User: The target is a DUF493 domain-containing protein from Desulfobulbales.

Target sequence: MNLQDHRPHIVYPCIWSYKVIGEEADLLRQAILQACAPHPVKITVGRSSRGGRYHSLEATIEIGDEQTRLTIFERLKNHPAVKILL

Starting nanobody: QVQLVESGGGSVQAGGSLRLSCAASGYTDDNYHIAWFRQAPGKGDERVAVISISSGFTNYADSVKGRFTISQDNAKNTVYLQMNSLKPEDTALYYCASYYFGSSSPRDYNWGQGTQVTVSS

The two are predicted to dock like this:
């Protein structure tokens, strides 16, 4: 257990994965590229939802500090194509 | 008041399986996520898996892909972490956290106390 406030104490650098879900796969890819720039990112296509309405993309990226991890999270969260962010 | 209670930890030989549970109470809707984190001795914390309660979408750390599965029960009150093909390096304190989508600060998360998993060779 973390000796402090039970908050995660993530050690950097680390490999982090963001999963984004939305209705427009091309826009999700653009959201990932924009959010992660200028850092290299690997994008993997996930399974679609029932009926094919939602698309899932996974962005895997090496992150060097917590500020960068949170900045990418906020950029993805605020992109209009991203309906769910994991 | 939101509360998370973990259970299911224990000792198992390498190659074995365990199923952890995270029982959530105090939520009035399903617009939140539950994540499992782990802290191994002498290491930092790792987010192992996460599930969106409302949508059922999941994400996993690369270290556990293909071996661990996160799921929820039909009532959406309990989240499970099925851990298969366990390795000694999976030995850690496992704890769950919950948060609404869009929460940017870990300080706003609700945390469980954790359950110990020990994998021996």
């Amino acid at each position: 257990m973390n000796l402090q406030d039970h908050r995660p104490h993530i050690v950097y650098p680390c490999i982090w994965s963001y999963k984004v879900i939305g209705e427009e796969a091309d826009l999700l890819r653009q959201a990932i590229l924009q959010a992660c720039a200028p850092h290299p990112v690997k994008i993997t296509v996930g399974r679609s939802s029932r009926g094919g309405r939602y698309h899932s993309l996974e962005a895997t990226i090496e992150i060097g500090d917590e500020q960068t991890r949170l900045t990418i999270f906020e950029r993805l969260k605020n992109h209009p194509a991203v309906k769910i962010l994991l | 008041q939101v509360q998370l209670v973990e259970s299911g930890g224990g000792s198992v030989q390498a190659g074995g399986s365990l199923r952890l549970s995270c029982a959530a109470s105090g939520y009035t809707d399903d617009n939140y996520h539950i994540a499992w984190f782990r802290q191994a001795p002498g290491k930092g914390d790792e987010r192992v898996a996460v599930i969106s309660i409302s949508s059922g979408f999941t994400n996993y750390a690369d270290s556990v892909k293909g071996r661990f599965t996160i799921s929820q029960d039909n009532a959406k009150n309990t989240v499970y972490l099925q851990m298969n093909s366990l390795k000694p390096e999976d030995t850690a304190l496992y704890y769950c956290a919950s948060y609404y989508f869009g929460s940017s600060s870990p300080r706003d998360y609700n945390w469980g106390q954790g359950t110990q998993v020990t994998v021996s060779s």

Reply: All structures and binding effects described here come from computational prediction, not from experiment.

User: What does F57L, in the binder's CDR2, do to the starting design?

Reply: It is predicted to destabilize the complex severely. F57 rests against the target's I21, S49 and I84, whereas the leucine variant has no reliable binding pose. Leucine is still hydrophobic, so this patch probably needs the breadth or flatness of a ring.

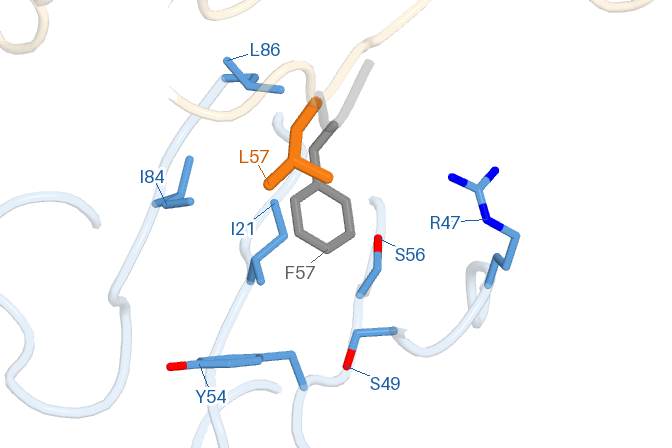
F57L is shown with the old side chain in gray, the new one in orange, and target residues including I21, S49 and I84 in blue. Throughout, dashed lines are the polar contacts of just the one model drawn; the description keeps to bonds found in a majority of the models.

User: What about F57N?

Reply: Predicted binding is sharply reduced from the start, and the binder cannot be placed with confidence. A small, polar amide is likely a poor partner for the target's nonpolar I21 and I84.

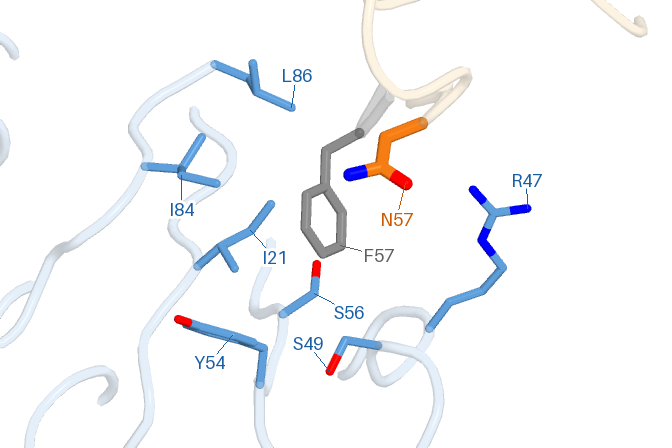
F57N is shown near the target's I21, S49 and I84.

User: And F57I?

Reply: This variant is expected to be a much weaker binder than the start. No dependable pose emerges. Isoleucine branches close to the backbone and presumably cannot spread over the surface that phenylalanine covers.

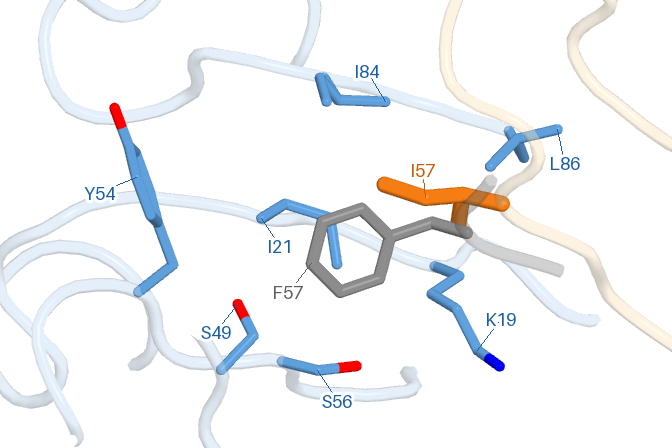
F57I appears with target residues including K19, I21 and I84.

User: How does F57P fare?

Reply: It is predicted to destabilize the starting complex greatly, leaving the pose uncertain. Proline removes the aromatic ring and the backbone NH, so it may both give up packing and distort CDR2.

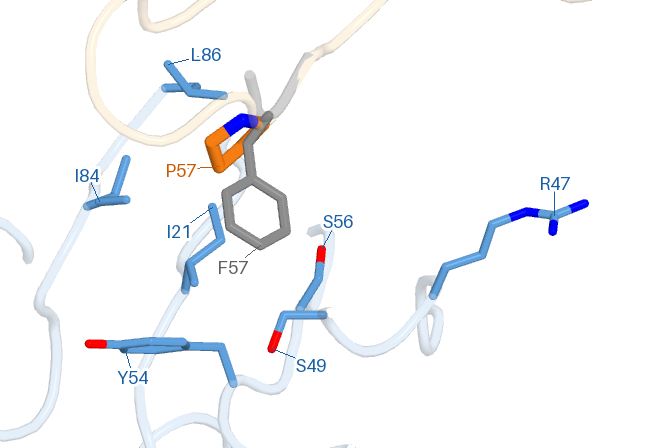
The F57P variant is laid onto the earlier pose, near the target's I21, S49 and I84.

User: What happens with F57M?

Reply: Predicted binding is reduced far below the start, again without a trustworthy pose. Methionine is long, nonpolar and adaptable, which strengthens the inference that ring shape matters here beyond hydrophobicity alone.

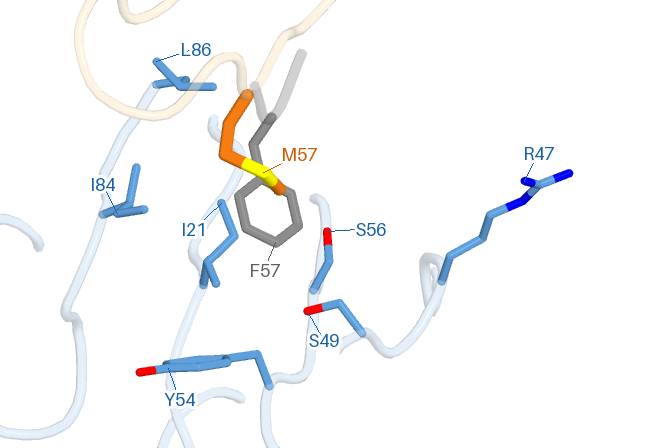
F57M is drawn among target residues including I21, Y54 and I84.

User: What does H33L do in CDR1?

Reply: A far weaker binder than the start is expected. H33 hydrogen-bonds to the backbone of the target's L85 and leans on L86, while the variant finds no convincing placement. Leucine cannot make that bond and may leave a polar backbone group buried without a partner.

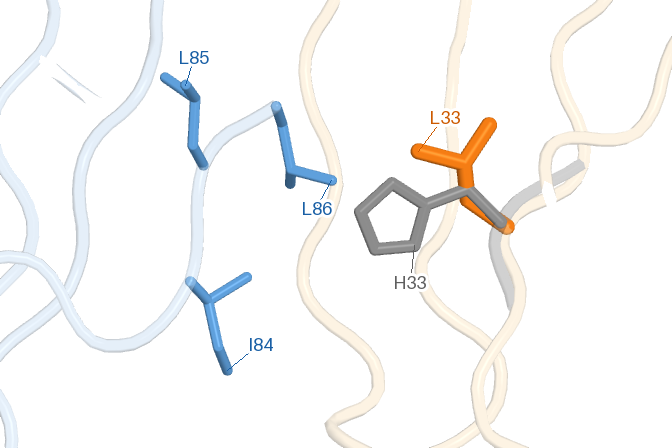
The H33L variant is overlaid on the earlier pose beside the target's I84, L85 and L86.

User: And S104N, in CDR3?

Reply: Predicted binding is essentially unchanged. Serine hydrogen-bonds to the target's E74, and asparagine does the same while also reaching L70 and F73. The added contact brings no evident benefit, so the start remains the running best.

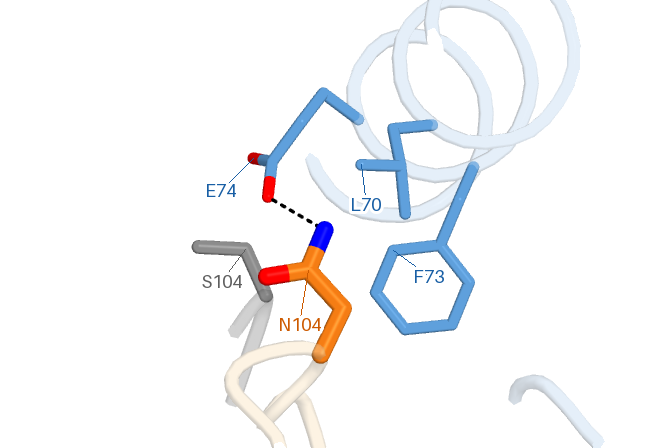
S104N is shown with the target's L70, F73 and E74.

User: What about P106L in the same loop?

Reply: It is expected to bind about as well as the start. Proline sits against the target's P8, whereas leucine only grazes R7, P8, I10 and R69. The binder's W111 also loses its contact with the target's R7. This proline's packing seems dispensable, but the mutation is not kept.

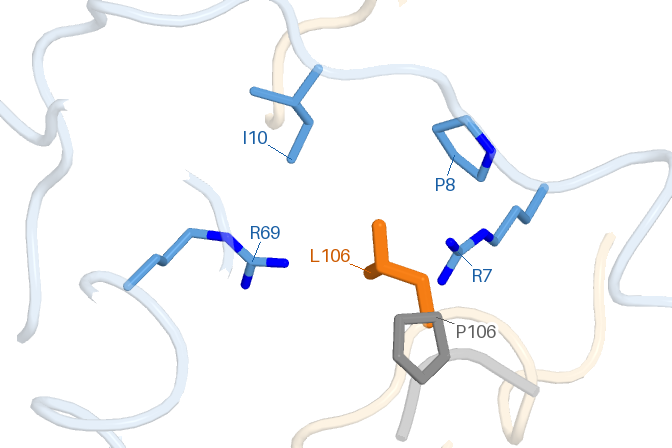
P106L appears beside the target's R7, P8, I10 and R69.

User: How does N59Q, in CDR2, compare?

Reply: Predicted binding is reduced relative to the start. N59 hydrogen-bonds to the backbone and side chain of the target's S17 and lies against K19 and L86. Glutamine keeps the backbone bond and touches S17 and K19, but loses the side-chain bond and the L86 contact. Its extra length may spoil the fit, even though the binder's F57 gains contact with the target's Y54.

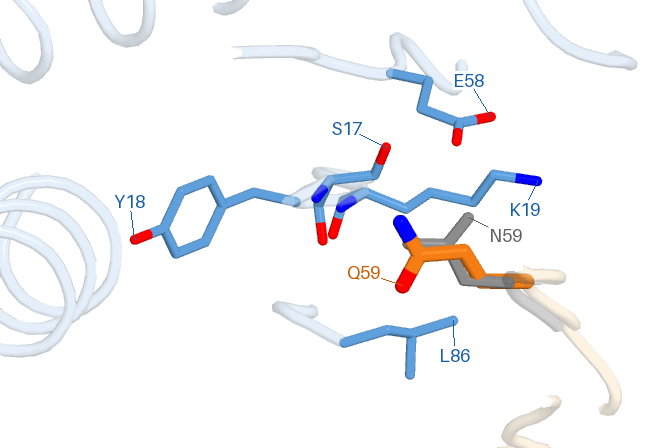
N59Q is drawn with target residues including S17, K19 and L86.

User: And N59E?

Reply: This mutation is predicted to destabilize the starting complex strongly. The pose is too uncertain to assign new contacts. Glutamate could in principle pair with the target's K19, but repulsion from the target's nearby E58, or the cost of burying a charge, may dominate.

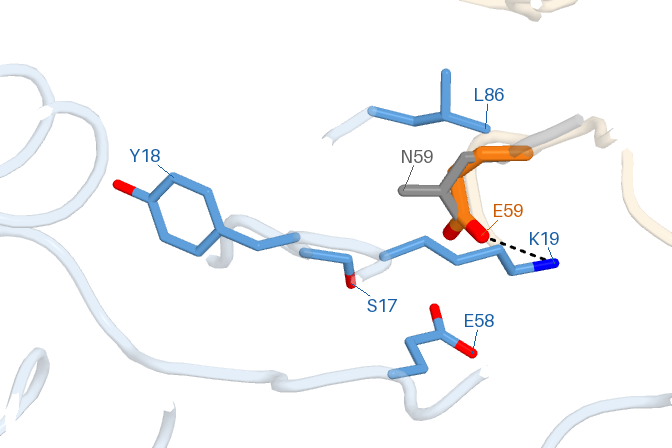
N59E is shown near the target's S17, K19 and E58.

User: What does F101I do in CDR3?

Reply: It is expected to make a weaker binder than the start. F101 lies against the target's I84 and L85, while isoleucine holds no lasting contact, and the binder's W111 loses its packing against the target's R7. The shorter side chain probably cannot reach the target's terminal strand.

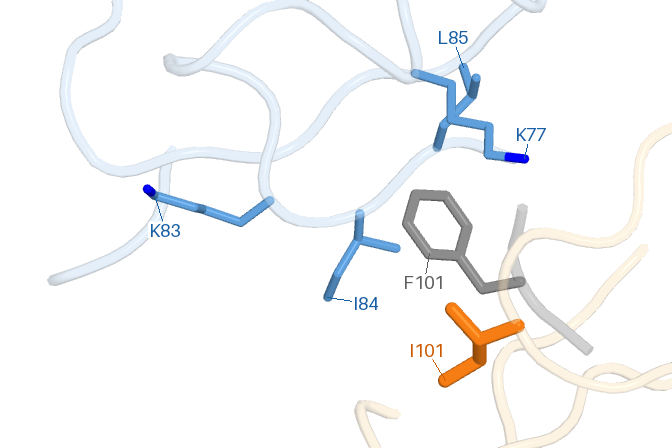
F101I appears with the target's K77, K83, I84 and L85.

User: What about S105P, also in CDR3?

Reply: It is predicted to stabilize the complex, and this variant becomes the running best. Serine has no consistent partner, but proline nestles against the target's L70 and E74. Contact with the target's P8 passes from the binder's P106 to Y109. Proline adds nonpolar surface and restricts the backbone, which may hold the loop in a suitable shape.

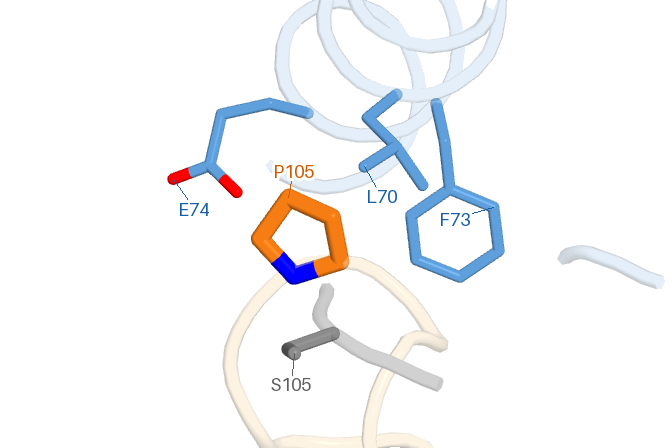
S105P is shown by the target's L70, F73 and E74, with the old binder laid onto the new pose.

User: With P105 in place, what does R107Y do?

Reply: Predicted binding is greatly reduced, so R107 stays. This CDR3 arginine only brushes the target's H6, R7 and L70, and tyrosine just skims L70. The binder's N59 also loses its hydrogen bond to the backbone of the target's S17. These modest contact changes do not fully explain so large a drop.

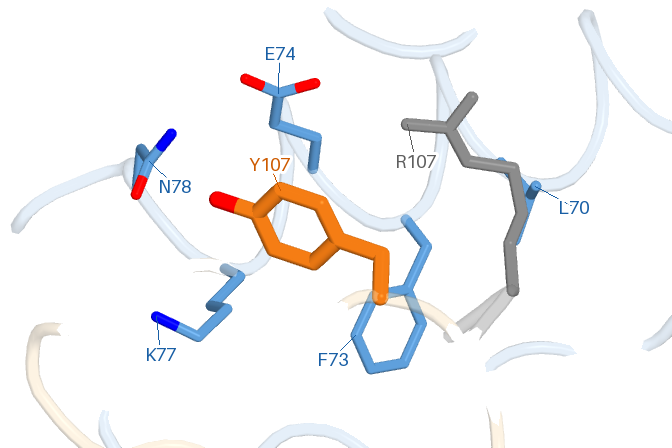
R107Y is shown near the target's L70, F73 and E74, with the old binder superimposed on the new pose.

User: And S52L, in CDR2?

Reply: The variant is expected to be a much weaker binder than the running best. Serine makes only glancing contact with the target's L86, yet with leucine no credible pose remains. There may be too little room here for a bulky side chain.

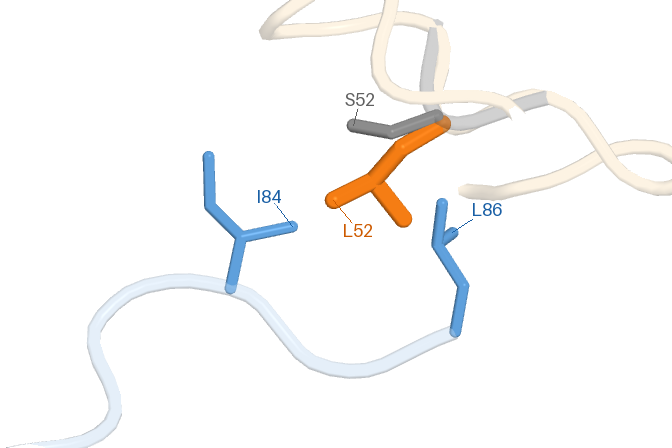
The S52L variant is placed on the earlier pose next to the target's I84 and L86.

User: What happens with N59Y?

Reply: Predicted binding is improved, and Y59 joins P105 in the running best. Tyrosine gives up asparagine's hydrogen bonds to the target's S17 and instead lies across S17, K19, E58 and L86. The binder's D62 also no longer sits close to the like-charged E58 of the target. Broader packing and less repulsion plausibly outweigh the lost bonds. Unlike glutamine, tyrosine also preserves the L86 contact.

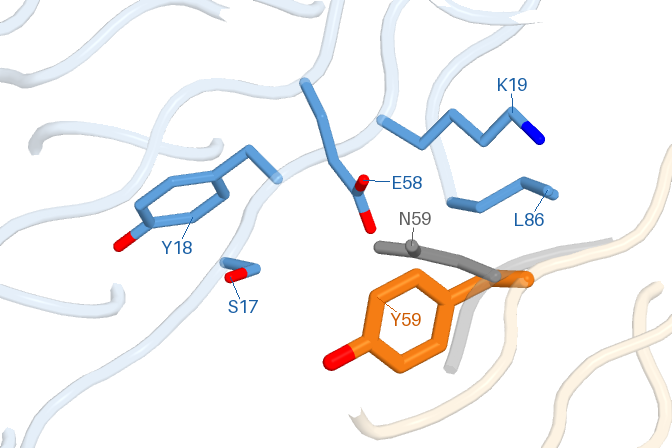
N59Y is drawn with the target's S17, Y18, K19, E58 and L86.

User: How does F101Y fare on that background?

Reply: It is predicted to stabilize the complex and is carried forward. In the design it modifies, F101 only lightly touches the target's F73, K77 and L85. Tyrosine settles against K77, I84 and L85 and hydrogen-bonds to the L85 backbone, suggesting that its hydroxyl anchors the ring. Other gains may contribute: the binder's S55 and P105 press against the target's I84 and E74, respectively, and the binder's G112 backbone bonds to the target's R7.

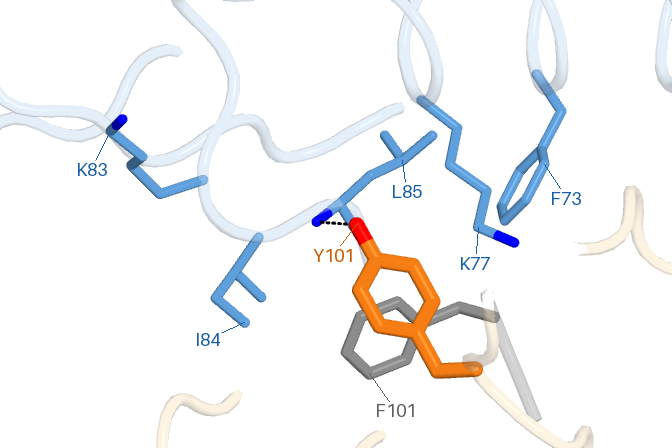
F101Y appears among target residues including K77, I84 and L85.

User: What about Y109W, in CDR3?

Reply: Predicted binding is reduced far below the running best. Y109 rests on the target's P8, but tryptophan finds no stable contact and the pose shifts. The binder's F37 leaves the target's P8, its D45 loses backbone pairing with the target's H9, and its F57 leaves the target's Y54. New contacts from the binder's H33, F37 and Y95 to the target's F73, W16 and P8, respectively, do not compensate. The larger ring probably cannot fit the original arrangement.

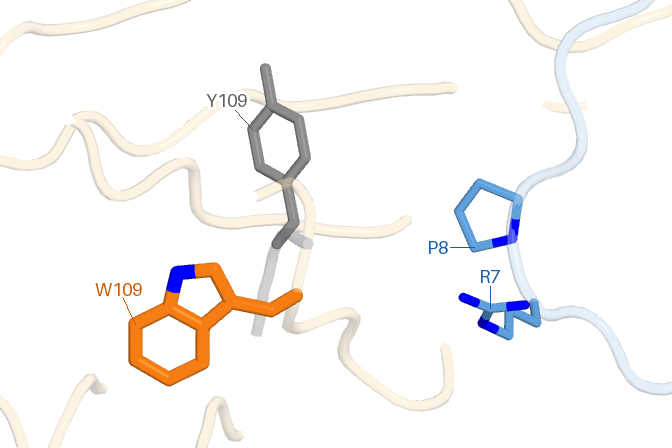
Y109W is shown beside the target's R7 and P8.

User: And F57Y, in CDR2?

Reply: Predicted binding is about unchanged, so the running best keeps F57. There, phenylalanine contacts the target's I21 and Y54. Tyrosine contacts I21 and I84, while the binder's Y101 gains the target's F73. This fits the idea that the aromatic ring is what counts, with the hydroxyl merely tolerated.

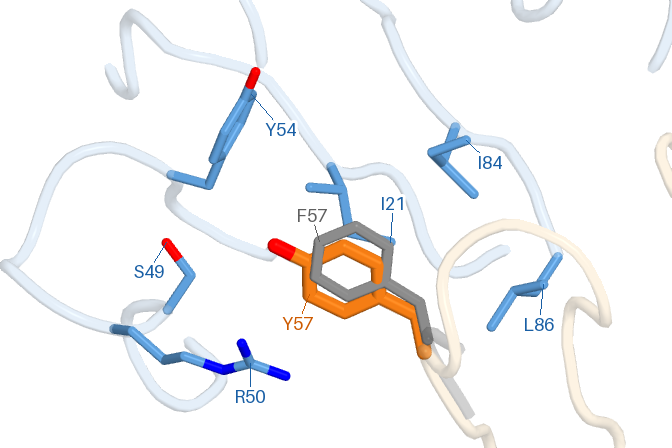
F57Y is drawn with target residues including I21, Y54 and I84.

User: Which design is best overall?

Reply: The one combining S105P, N59Y and F101Y. It is expected to be a much stronger binder than the start, and its interface is predicted with confidence.

Final sequence: QVQLVESGGGSVQAGGSLRLSCAASGYTDDNYHIAWFRQAPGKGDERVAVISISSGFTYYADSVKGRFTISQDNAKNTVYLQMNSLKPEDTALYYCASYYYGSSPPRDYNWGQGTQVTVSS

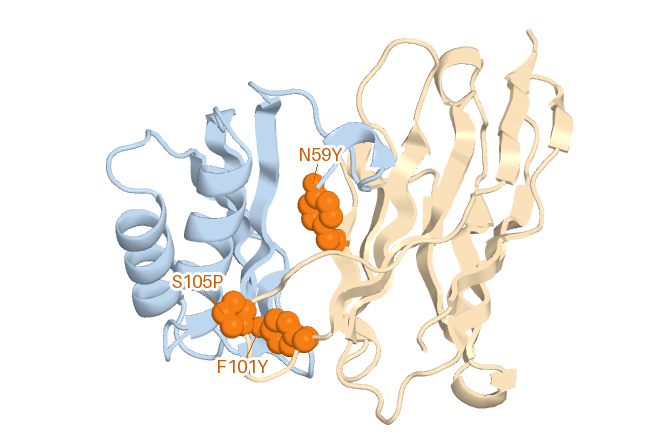
The whole final complex is shown with the target in pale blue, the binder in pale orange, and the side chains from N59Y, F101Y and S105P as orange spheres.

User: What does this target want from a binder?

Reply: The predictions favor aromatic rings against the target's strands. Binder position 57 takes phenylalanine or tyrosine beside the target's I21. Position 59 does best with tyrosine across the target's S17, K19, E58 and L86, and position 101 with a tyrosine that both packs and bonds to the target's L85 backbone. The binder's H33, which also bonds to that backbone, is worth keeping.

In CDR3, the predictions favor proline at 105 against the target's helical E74, arginine at 107, and tyrosine at 109 against the target's P8. The framework takes part too, though no variant tests it: the binder's F37, D45 and W111 hold the target's loop from R7 to H9, its R47 meets the target's W16 and S17, and its K65 forms a salt bridge with the target's E58.

The predictions argue against nonaromatic residues at 57, leucine at 33 or 52, glutamine or glutamate at 59, isoleucine at 101, tyrosine at 107 and tryptophan at 109. S104N and P106L are tolerated without gain. Light contact does not make a position safe to change, as the binder's S52 and R107 suggest.